# Design review: a minibinder against a Halolactibacillus flagellar protein

The target is a flagellar protein from Halolactibacillus.

Target sequence: MGIDINPLPKQAMLPSTRQIKEPLKPSQTFQSVLQQKKSVLTLTKHAQERMVERNIVLNQEKWQSIATQVEKAKQKGITDSLVLTNEAALVVSAKNQTVITMMDRQEASEKIFTNINGTIIID

Starting binder sequence: SEEELYRQYLTYEFFKEWVDEAQANPKKYSPQMTLKIQLASSAYEEAAKRGEPAITVGQFAETMKELFTPEDLELFKEFARRYVERENQ

In silico complex, binder last:
């Protein structure tokens, strides 16, 4: 039974053979954060073309704020919303969670928006 | 090999460079894909604030299957392979 087993100096002598970060639950942390950020707006082809043509870039904090407020607008029964940011104006179907078109603020200042039943302002 | 790629860990620098590439290459990355990449980068950064998130290429691909189209996944793998090859030189 306890034949040749002597206590080795260390039960685990391998100084870093194990990965320093054991991935037992690493994806759970990322998945949990991702689920909290899960609102991803759909961009129509037209909106995507406008973003490229006008070189409109929104950081993720801004996108998350837009998505959150558009969901709230939908819950209030808003179907079509104008979203104003410092960088751009977006026409968004709150019903469909979809950005219909986008323009820079200079262009927006020259437009009349119709069929809008909600307005969202994001600084 | 793909198995070797999938075992590689993603880093903060990986996501930073991926966002930069997507924004610089609108013919390759649609604005919709770029928005998804920005979302993933933000989630990684937030998870990192509580400690270093340990997520492999393979675990990330599996996690993002519901948000990524097959084309999105191929763009991810192509970038990840280039990034890993560069880091090993």
């Amino acid at each position: 039974m306890g034949i040749d087993i002597n206590p080795l100096p260390k039960q685990a002598m391998l100084p870093s053979t194990r990965q320093i970060k054991e991935p037992l639950k690493p994806s759970q942390t990322f998945q949990s954060v991702l689920q909290q950020k899960k609102s991803v707006l759909t961009l129509t082809k037209h909106a995507q073309e406008r973003m490229v043509e006008r070189n409109i870039v929104l950081n993720q904090e801004k996108w998350q704020s837009i998505a959150t407020q558009v969901e709230k607008a939908k819950q209030k029964g808003i179907t079509d919303s104008l979203v104003l940011t410092n960088e751009a104006a977006l026409v968004v179907s709150a019903k469909n969670q979809t950005v219909i078109t986008m323009m820079d603020r200079q262009e927006a200042s020259e437009k009349i928006f119709t069929n809008i039943n909600g307005t969202i302002i994001i600084d | 090999s793909e198995e070797e790629l999938y075992r590689q860990y993603l880093t903060y620098e990986f996501f930073k460079e991926w966002v930069d590439e997507a924004q610089a290459n609108p013919k390759k990355y649609s604005p919709q894909m770029t928005l998804k990449i920005q979302l993933a980068s933000s989630a990684y950064e937030e998870a990192a604030k509580r400690g270093e998130p340990a997520i492999t290429v393979g675990q990330f691909a599996e996690t993002m299957k519901e948000l990524f189209t097959p084309e999105d996944l191929e763009l991810f793998k192509e970038f990840a392979r280039r990034y890993v090859e560069r880091e090993n030189q």

All structures and effects described here come from computation, and none has been measured in an experiment.

Design 1. Note on p.Pro31Asn with p.Gln38Trp: predicted binding goes down sharply from the starting binder, which remains the baseline. In the binder's third helix, Pro31 rests against target Gln48, Met51 and Val52, while Gln38 hydrogen-bonds to the backbone of target Leu58 and touches target Gln60. The variant cannot be placed reliably on the target. Asparagine may suit the largely nonpolar patch poorly, or tryptophan may be too bulky, but the two effects cannot be separated.

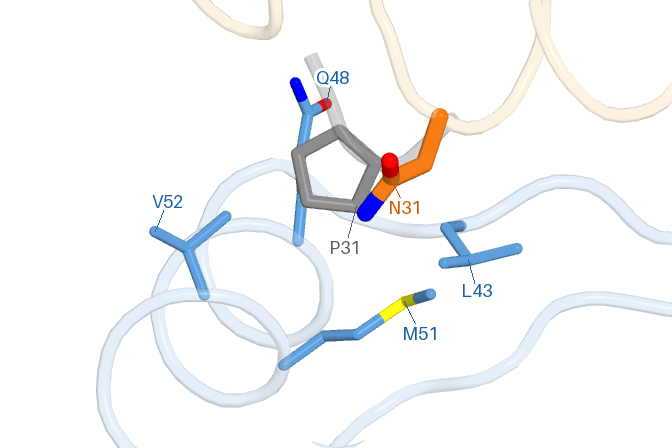
Binder p.Pro31Asn beside target Gln48, Met51 and Val52, with the old side chain gray, the new one orange and target residues blue. Each close-up shows one of several predicted models, with close polar atoms joined by dashes; the text goes by what most predictions agree on, which may be fewer bonds.

Design 2. With p.Gln32Trp and p.Ile55Val, binding to the target drops steeply, per the model. Binder Gln32 hydrogen-bonds to the backbone of target Leu41 and Leu43, and Ile55, in a binder loop, leans on target Phe30. No dependable complex emerges after the change. Tryptophan lacks glutamine's paired donor and acceptor, a plausible cause, although the shorter valine may also matter.

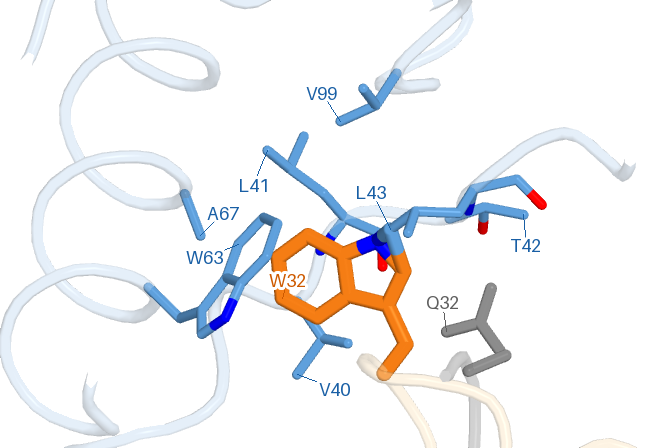
Binder p.Gln32Trp with target Val40, Leu41, Thr42, Leu43 and Trp63.

Design 3. Under p.Ala40Lys plus p.Ala43Tyr, interaction with the target is expected to be strongly disfavoured. Both alanines lie in the binder's third helix, where Ala40 grazes target Phe30 and Ala43 fits against target Phe30 and Leu34. The variant has no convincing binding arrangement. A large ring may crowd this close fit, and lysine would bring a charge near a hydrophobic surface.

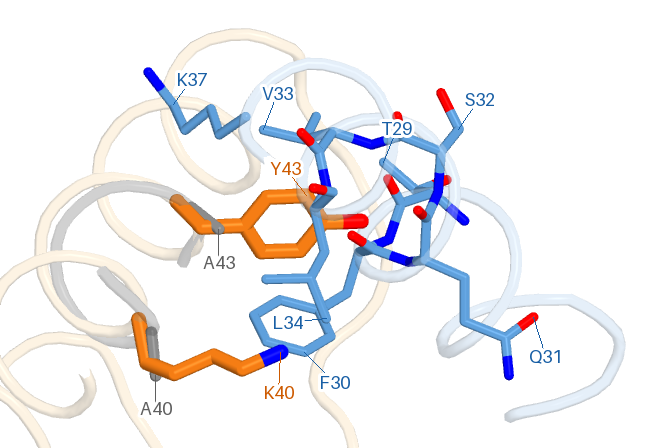
Binder p.Ala40Lys and p.Ala43Tyr, overlaid on the baseline pose, with target Phe30, Val33, Leu34 and Lys37.

Design 4. The variant with p.Leu39Ile and p.Glu46Pro shows essentially unchanged predicted binding and is not kept. Binder Leu39 contacts target Leu34, Lys37, Val40 and Gln60, of which isoleucine retains Lys37 and Val40. Proline gives up binder Glu46's contact with target Val33 and its salt bridge to target Lys37. The binder shifts, and its Ser41 gains a hydrogen bond to target Gln60, which may offset some losses. The salt bridge appears dispensable here.

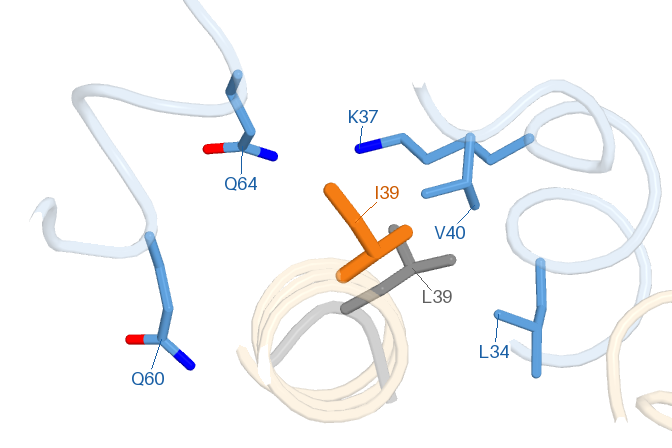
Binder p.Leu39Ile with target Leu34, Lys37, Val40 and Gln60.

Design 5. Note on p.Ala43Ser with p.Phe60Gln: computed binding goes far down. Binder Ala43 and Phe60, the latter in the fourth helix, both press against target Phe30, and the variant's position on the target is uncertain. Each replacement puts a polar group in a nonpolar contact, where shedding water without finding a hydrogen-bond partner is probably costly.

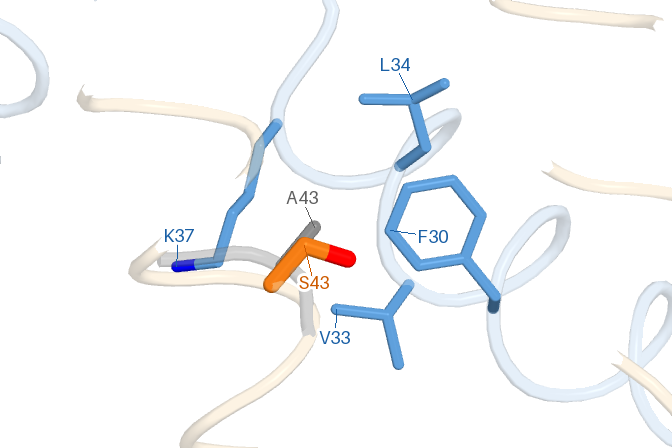
Binder p.Ala43Ser, overlaid on the baseline pose, with target Phe30, Val33, Leu34 and Lys37.

Design 6. With p.Pro26Glu and p.Leu35Ala, modelled binding drops heavily. Binder Pro26 touches target Val52 from a loop, and binder Leu35 nestles among target Val40, Leu43 and Trp63. The model finds no trustworthy placement for the variant. Alanine is probably too short to fill leucine's place, though the charge and flexibility that glutamate adds to the loop could contribute.

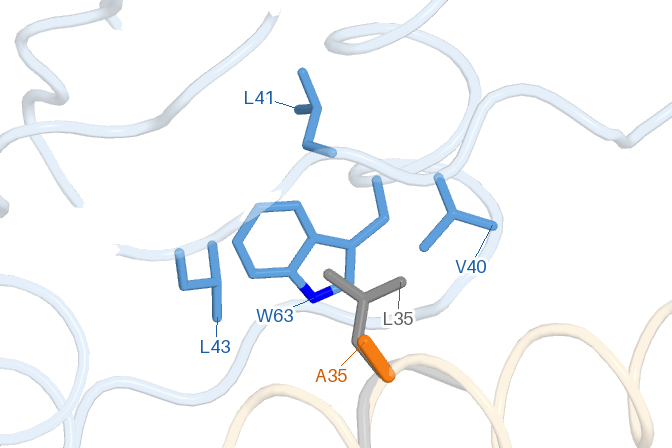
Binder p.Leu35Ala, overlaid on the baseline pose, with target Val40, Leu41, Leu43 and Trp63.

Design 7. Under p.Pro26Ile plus p.Met64His, interaction is predicted to be greatly disfavoured. Binder Met64 lies against target Phe30 and Leu34, and the variant's contacts cannot be assigned with confidence. Histidine is more polar and less pliable than methionine, so it may fit poorly there. Both designs that remove binder Pro26 fare badly, so its restraint on the loop could also matter, but neither isolates it.

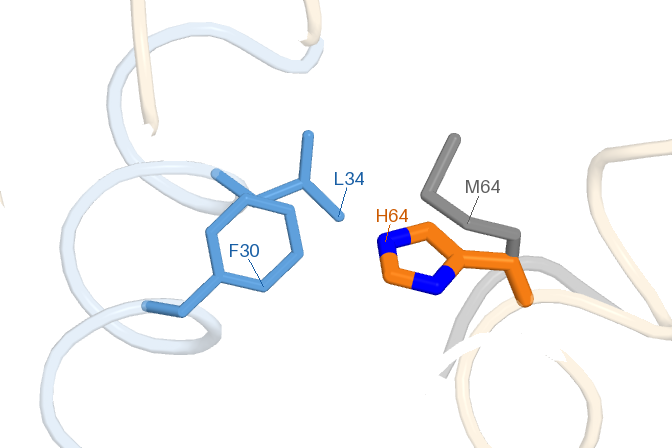
Binder p.Met64His, overlaid on the baseline pose, with target Phe30 and Leu34.

Design 8. The variant with p.Gln32Leu and p.Ile55Thr shows much poorer predicted binding, with no well-defined complex. Leucine is near glutamine in size but cannot make its side-chain hydrogen bonds to the target backbone. Threonine offers target Phe30 less nonpolar surface than isoleucine does. As in design 2, binder positions 32 and 55 change together, so either could be responsible.

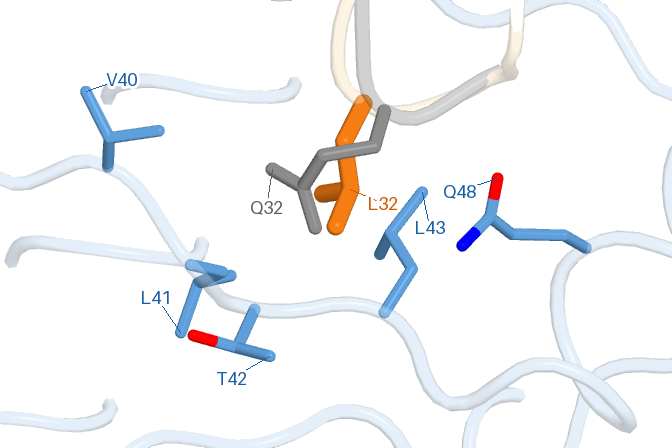
Binder p.Gln32Leu, overlaid on the baseline pose, with target Leu41, Thr42, Leu43 and Gln48.

Design 9. Note on p.Glu46Met with p.Ala54Pro: predicted binding stays about level, and the baseline stands. Binder Met46 only brushes target Thr29, leaving glutamate's partners, target Val33 and Lys37. In the binder loop, Pro54 loses alanine's faint contact with target Pro26 and Ser27. The binder resettles, with its Glu52 hydrogen-bonding to target Ser27 and Thr29, perhaps in compensation. Again the salt bridge goes without an evident net cost.

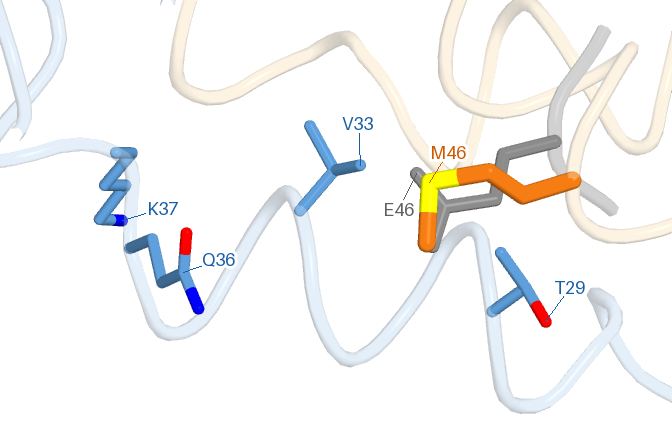
Binder p.Glu46Met with target Thr29, Val33, Gln36 and Lys37.

Design 10. With p.Ala43Tyr and p.Phe60Trp, binding falls far below the baseline, according to the model. Both original binder residues contact target Phe30, and the variant yields no credible docked structure. Larger rings offer more surface but also need more room. Together with design 3, this suggests that tyrosine overfills position 43, although it is accompanied by another replacement each time.

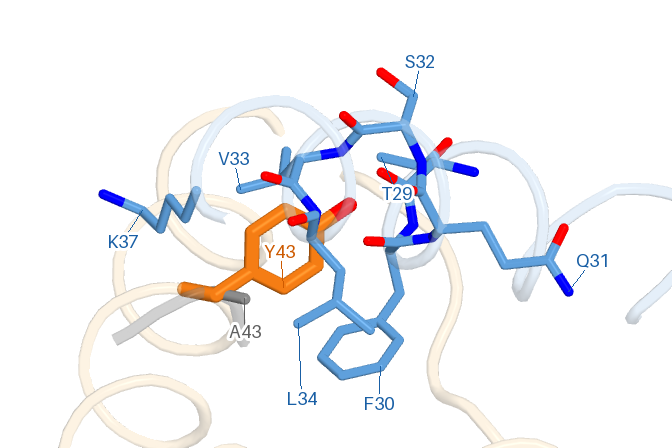
Binder p.Ala43Tyr, overlaid on the baseline pose, with target Phe30, Val33, Leu34 and Lys37.

Design 11. Under p.Lys27Arg plus p.Ala43Val, interaction is predicted to be favoured, and both replacements enter the baseline. Binder Val43 keeps alanine's contacts with target Phe30 and Leu34 and extends to target Val33 and Lys37. The pose adjusts, bringing binder Gln59 against target Ser27. Neither lysine nor arginine at binder loop position 27 holds a lasting target contact. Valine's modest extra nonpolar bulk is therefore the likelier explanation, though it is not tested alone.

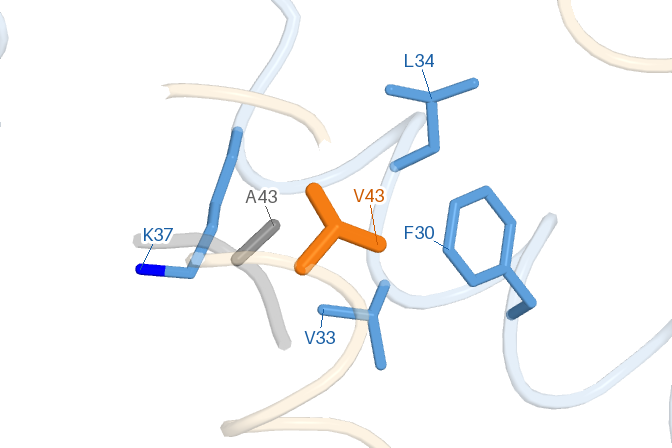
Binder p.Ala43Val with target Phe30, Val33, Leu34 and Lys37.

Design 12. The variant with p.Glu13Asp and p.Phe60Glu shows far poorer computed binding than the new baseline. Position 13, in the binder's second helix, has no persistent target contact before or after. Binder Glu60 only skims target Phe30, where phenylalanine sits against the ring. The binder moves, its Ala47 leaving target Thr29 and its Arg50 leaving target Val33 and Gln36. Exchanging an aromatic contact for a charge probably drives the loss.

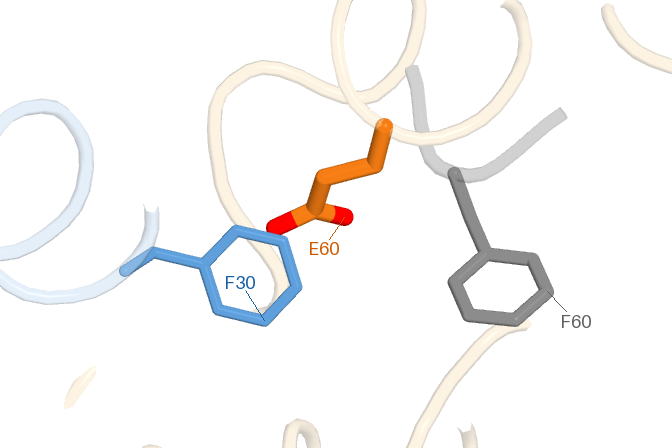
Binder p.Phe60Glu with target Phe30.

Design 13. Note on p.Gln59Gly with p.Met64Phe: predicted binding goes down. Glycine removes binder Gln59's contact with target Ser27 and may loosen the fourth helix. Binder Met64 touches target Phe30 in this baseline, whereas phenylalanine meets target Leu34 instead. In the altered pose, binder Leu39 parts from target Leu34. New contacts, including a hydrogen bond from binder Glu52 to target Thr29, apparently do not make up the difference.

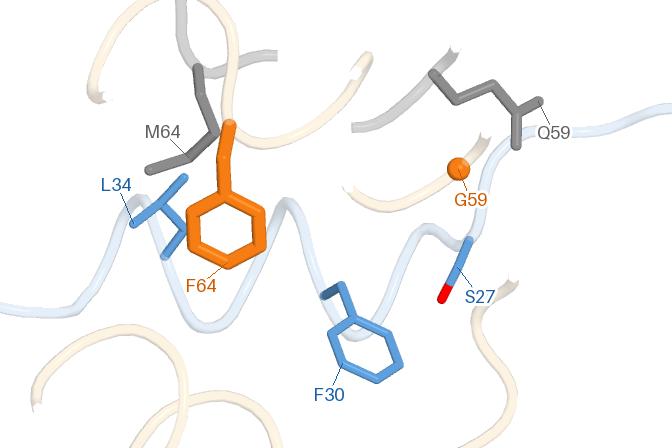
Binder p.Gln59Gly and p.Met64Phe with target Ser27, Phe30 and Leu34.

Design 14. With p.Ala40Met and p.Ala47Leu, binding to the target drops, per the model. Binder Met40 turns a glancing contact with target Phe30 into a firm one, and binder Leu47 adds target Phe30 and Val33 to alanine's contact with Thr29. As the pose changes, binder Arg50 loses target Val33 and binder Gln59 loses target Ser27. The contacts do not clearly explain the decline, since the new side chains themselves pack more extensively.

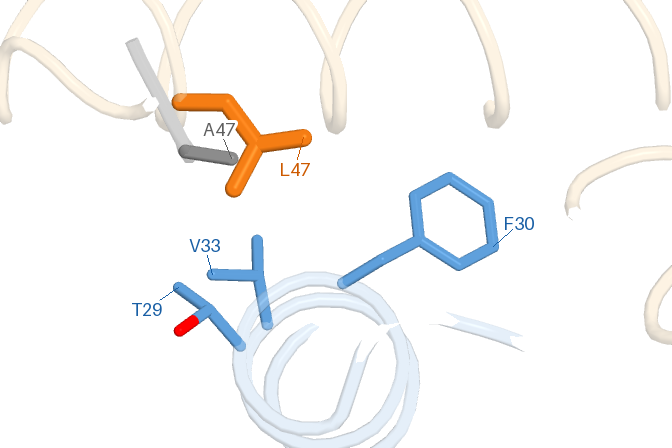
Binder p.Ala47Leu, with the baseline binder overlaid on the new pose, beside target Thr29, Phe30 and Val33.

Design 15. Under p.Leu35Ile plus p.Leu39Asp, interaction is expected to be heavily disfavoured. In the baseline, binder Leu35 meets target Leu43 and Trp63, and binder Leu39 meets target Leu34, Lys37 and Val40. The variant has no reliable bound structure. Aspartate could in principle pair with the lysine, but its surroundings are mostly hydrophobic. Given the tolerance of isoleucine in design 4, position 39 seems to need a nonpolar side chain, although the changed branching at 35 may also hurt.

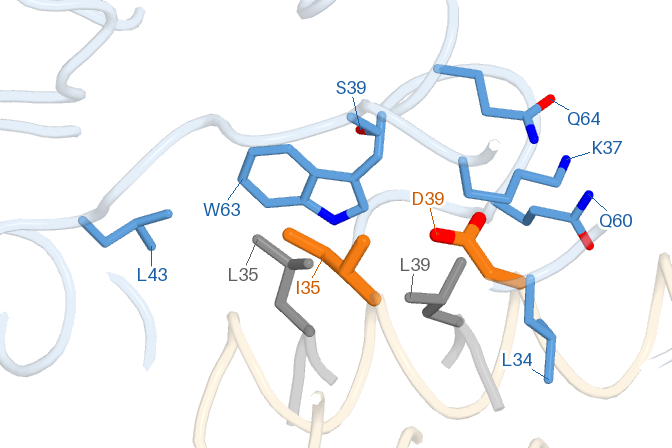
Binder p.Leu35Ile and p.Leu39Asp with target Leu34, Lys37, Leu43 and Trp63.

Design 16. The variant with p.Gln38Met and p.Arg50Gln shows better predicted binding and becomes the baseline. Binder Met38 gives up glutamine's hydrogen bond to the backbone of target Leu58 and lies along target Asn59, Gln60 and Trp63. Binder Gln50 retains none of arginine's contacts with target Thr29, Val33 and Gln36, and the pose shifts. Methionine's flexible, sulfur-containing chain suits an aromatic neighbour and may outweigh these losses, but the gain belongs to the pair.

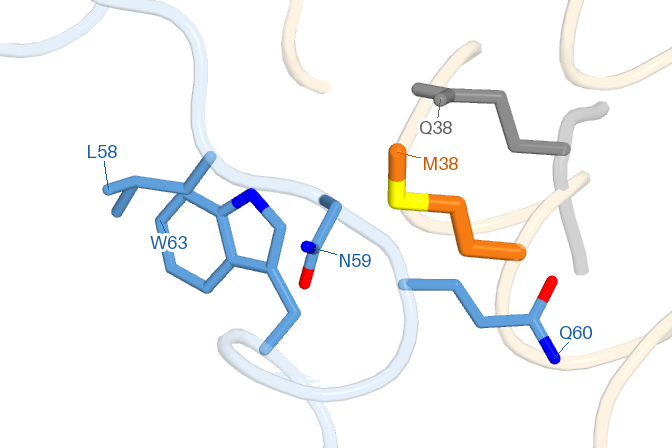
Binder p.Gln38Met with target Leu58, Asn59, Gln60 and Trp63.

Design 16 is the best overall, carrying p.Lys27Arg, p.Gln38Met, p.Ala43Val and p.Arg50Gln. Its predicted binding is far better than that of the starting binder, and its interface is modelled with confidence.

Final binder sequence: SEEELYRQYLTYEFFKEWVDEAQANPRKYSPQMTLKIMLASSVYEEAAKQGEPAITVGQFAETMKELFTPEDLELFKEFARRYVERENQ

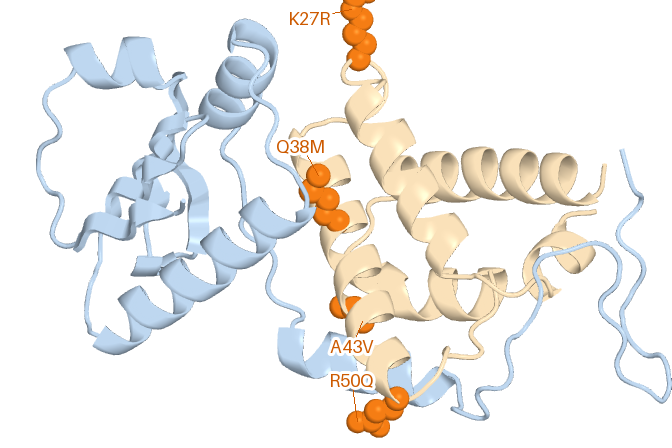
The final complex, with the target pale blue, the binder pale orange and side chains that differ from the start shown as orange spheres.

The predictions favour a binder whose third helix presents a closely fitted, mostly nonpolar face. Binder Pro31 meets target Gln48, Met51 and Val52, binder Leu35 and Met38 share target Trp63, and binder Leu39 covers target Leu34 and Lys37. Target Phe30 is enclosed by binder Val43, Tyr44, Ile55, Phe60 and Thr63. Here the preference appears to be a small hydrophobic residue at 43, with valine the best tried, and phenylalanine at 60.

Among polar contacts, the predictions favour retaining binder Gln32 for its hydrogen bonds to the backbone of target Leu41 and Leu43. Binder Ser41 and Glu45 also hydrogen-bond to target Gln60 in the final model, though neither is varied. The starting salt bridge from binder Glu46 and the hydrogen bonds from binder Gln38 and Arg50 appear expendable.

The changes to avoid in the binder are polar or charged replacements at 39, 43, 60 and 64, oversized rings at 43 and 60, added bulk at 40 and 47 together, and departures from Pro26, Pro31, Leu35 and Ile55. Because every design changes two residues, each of these preferences is an inference from paired replacements.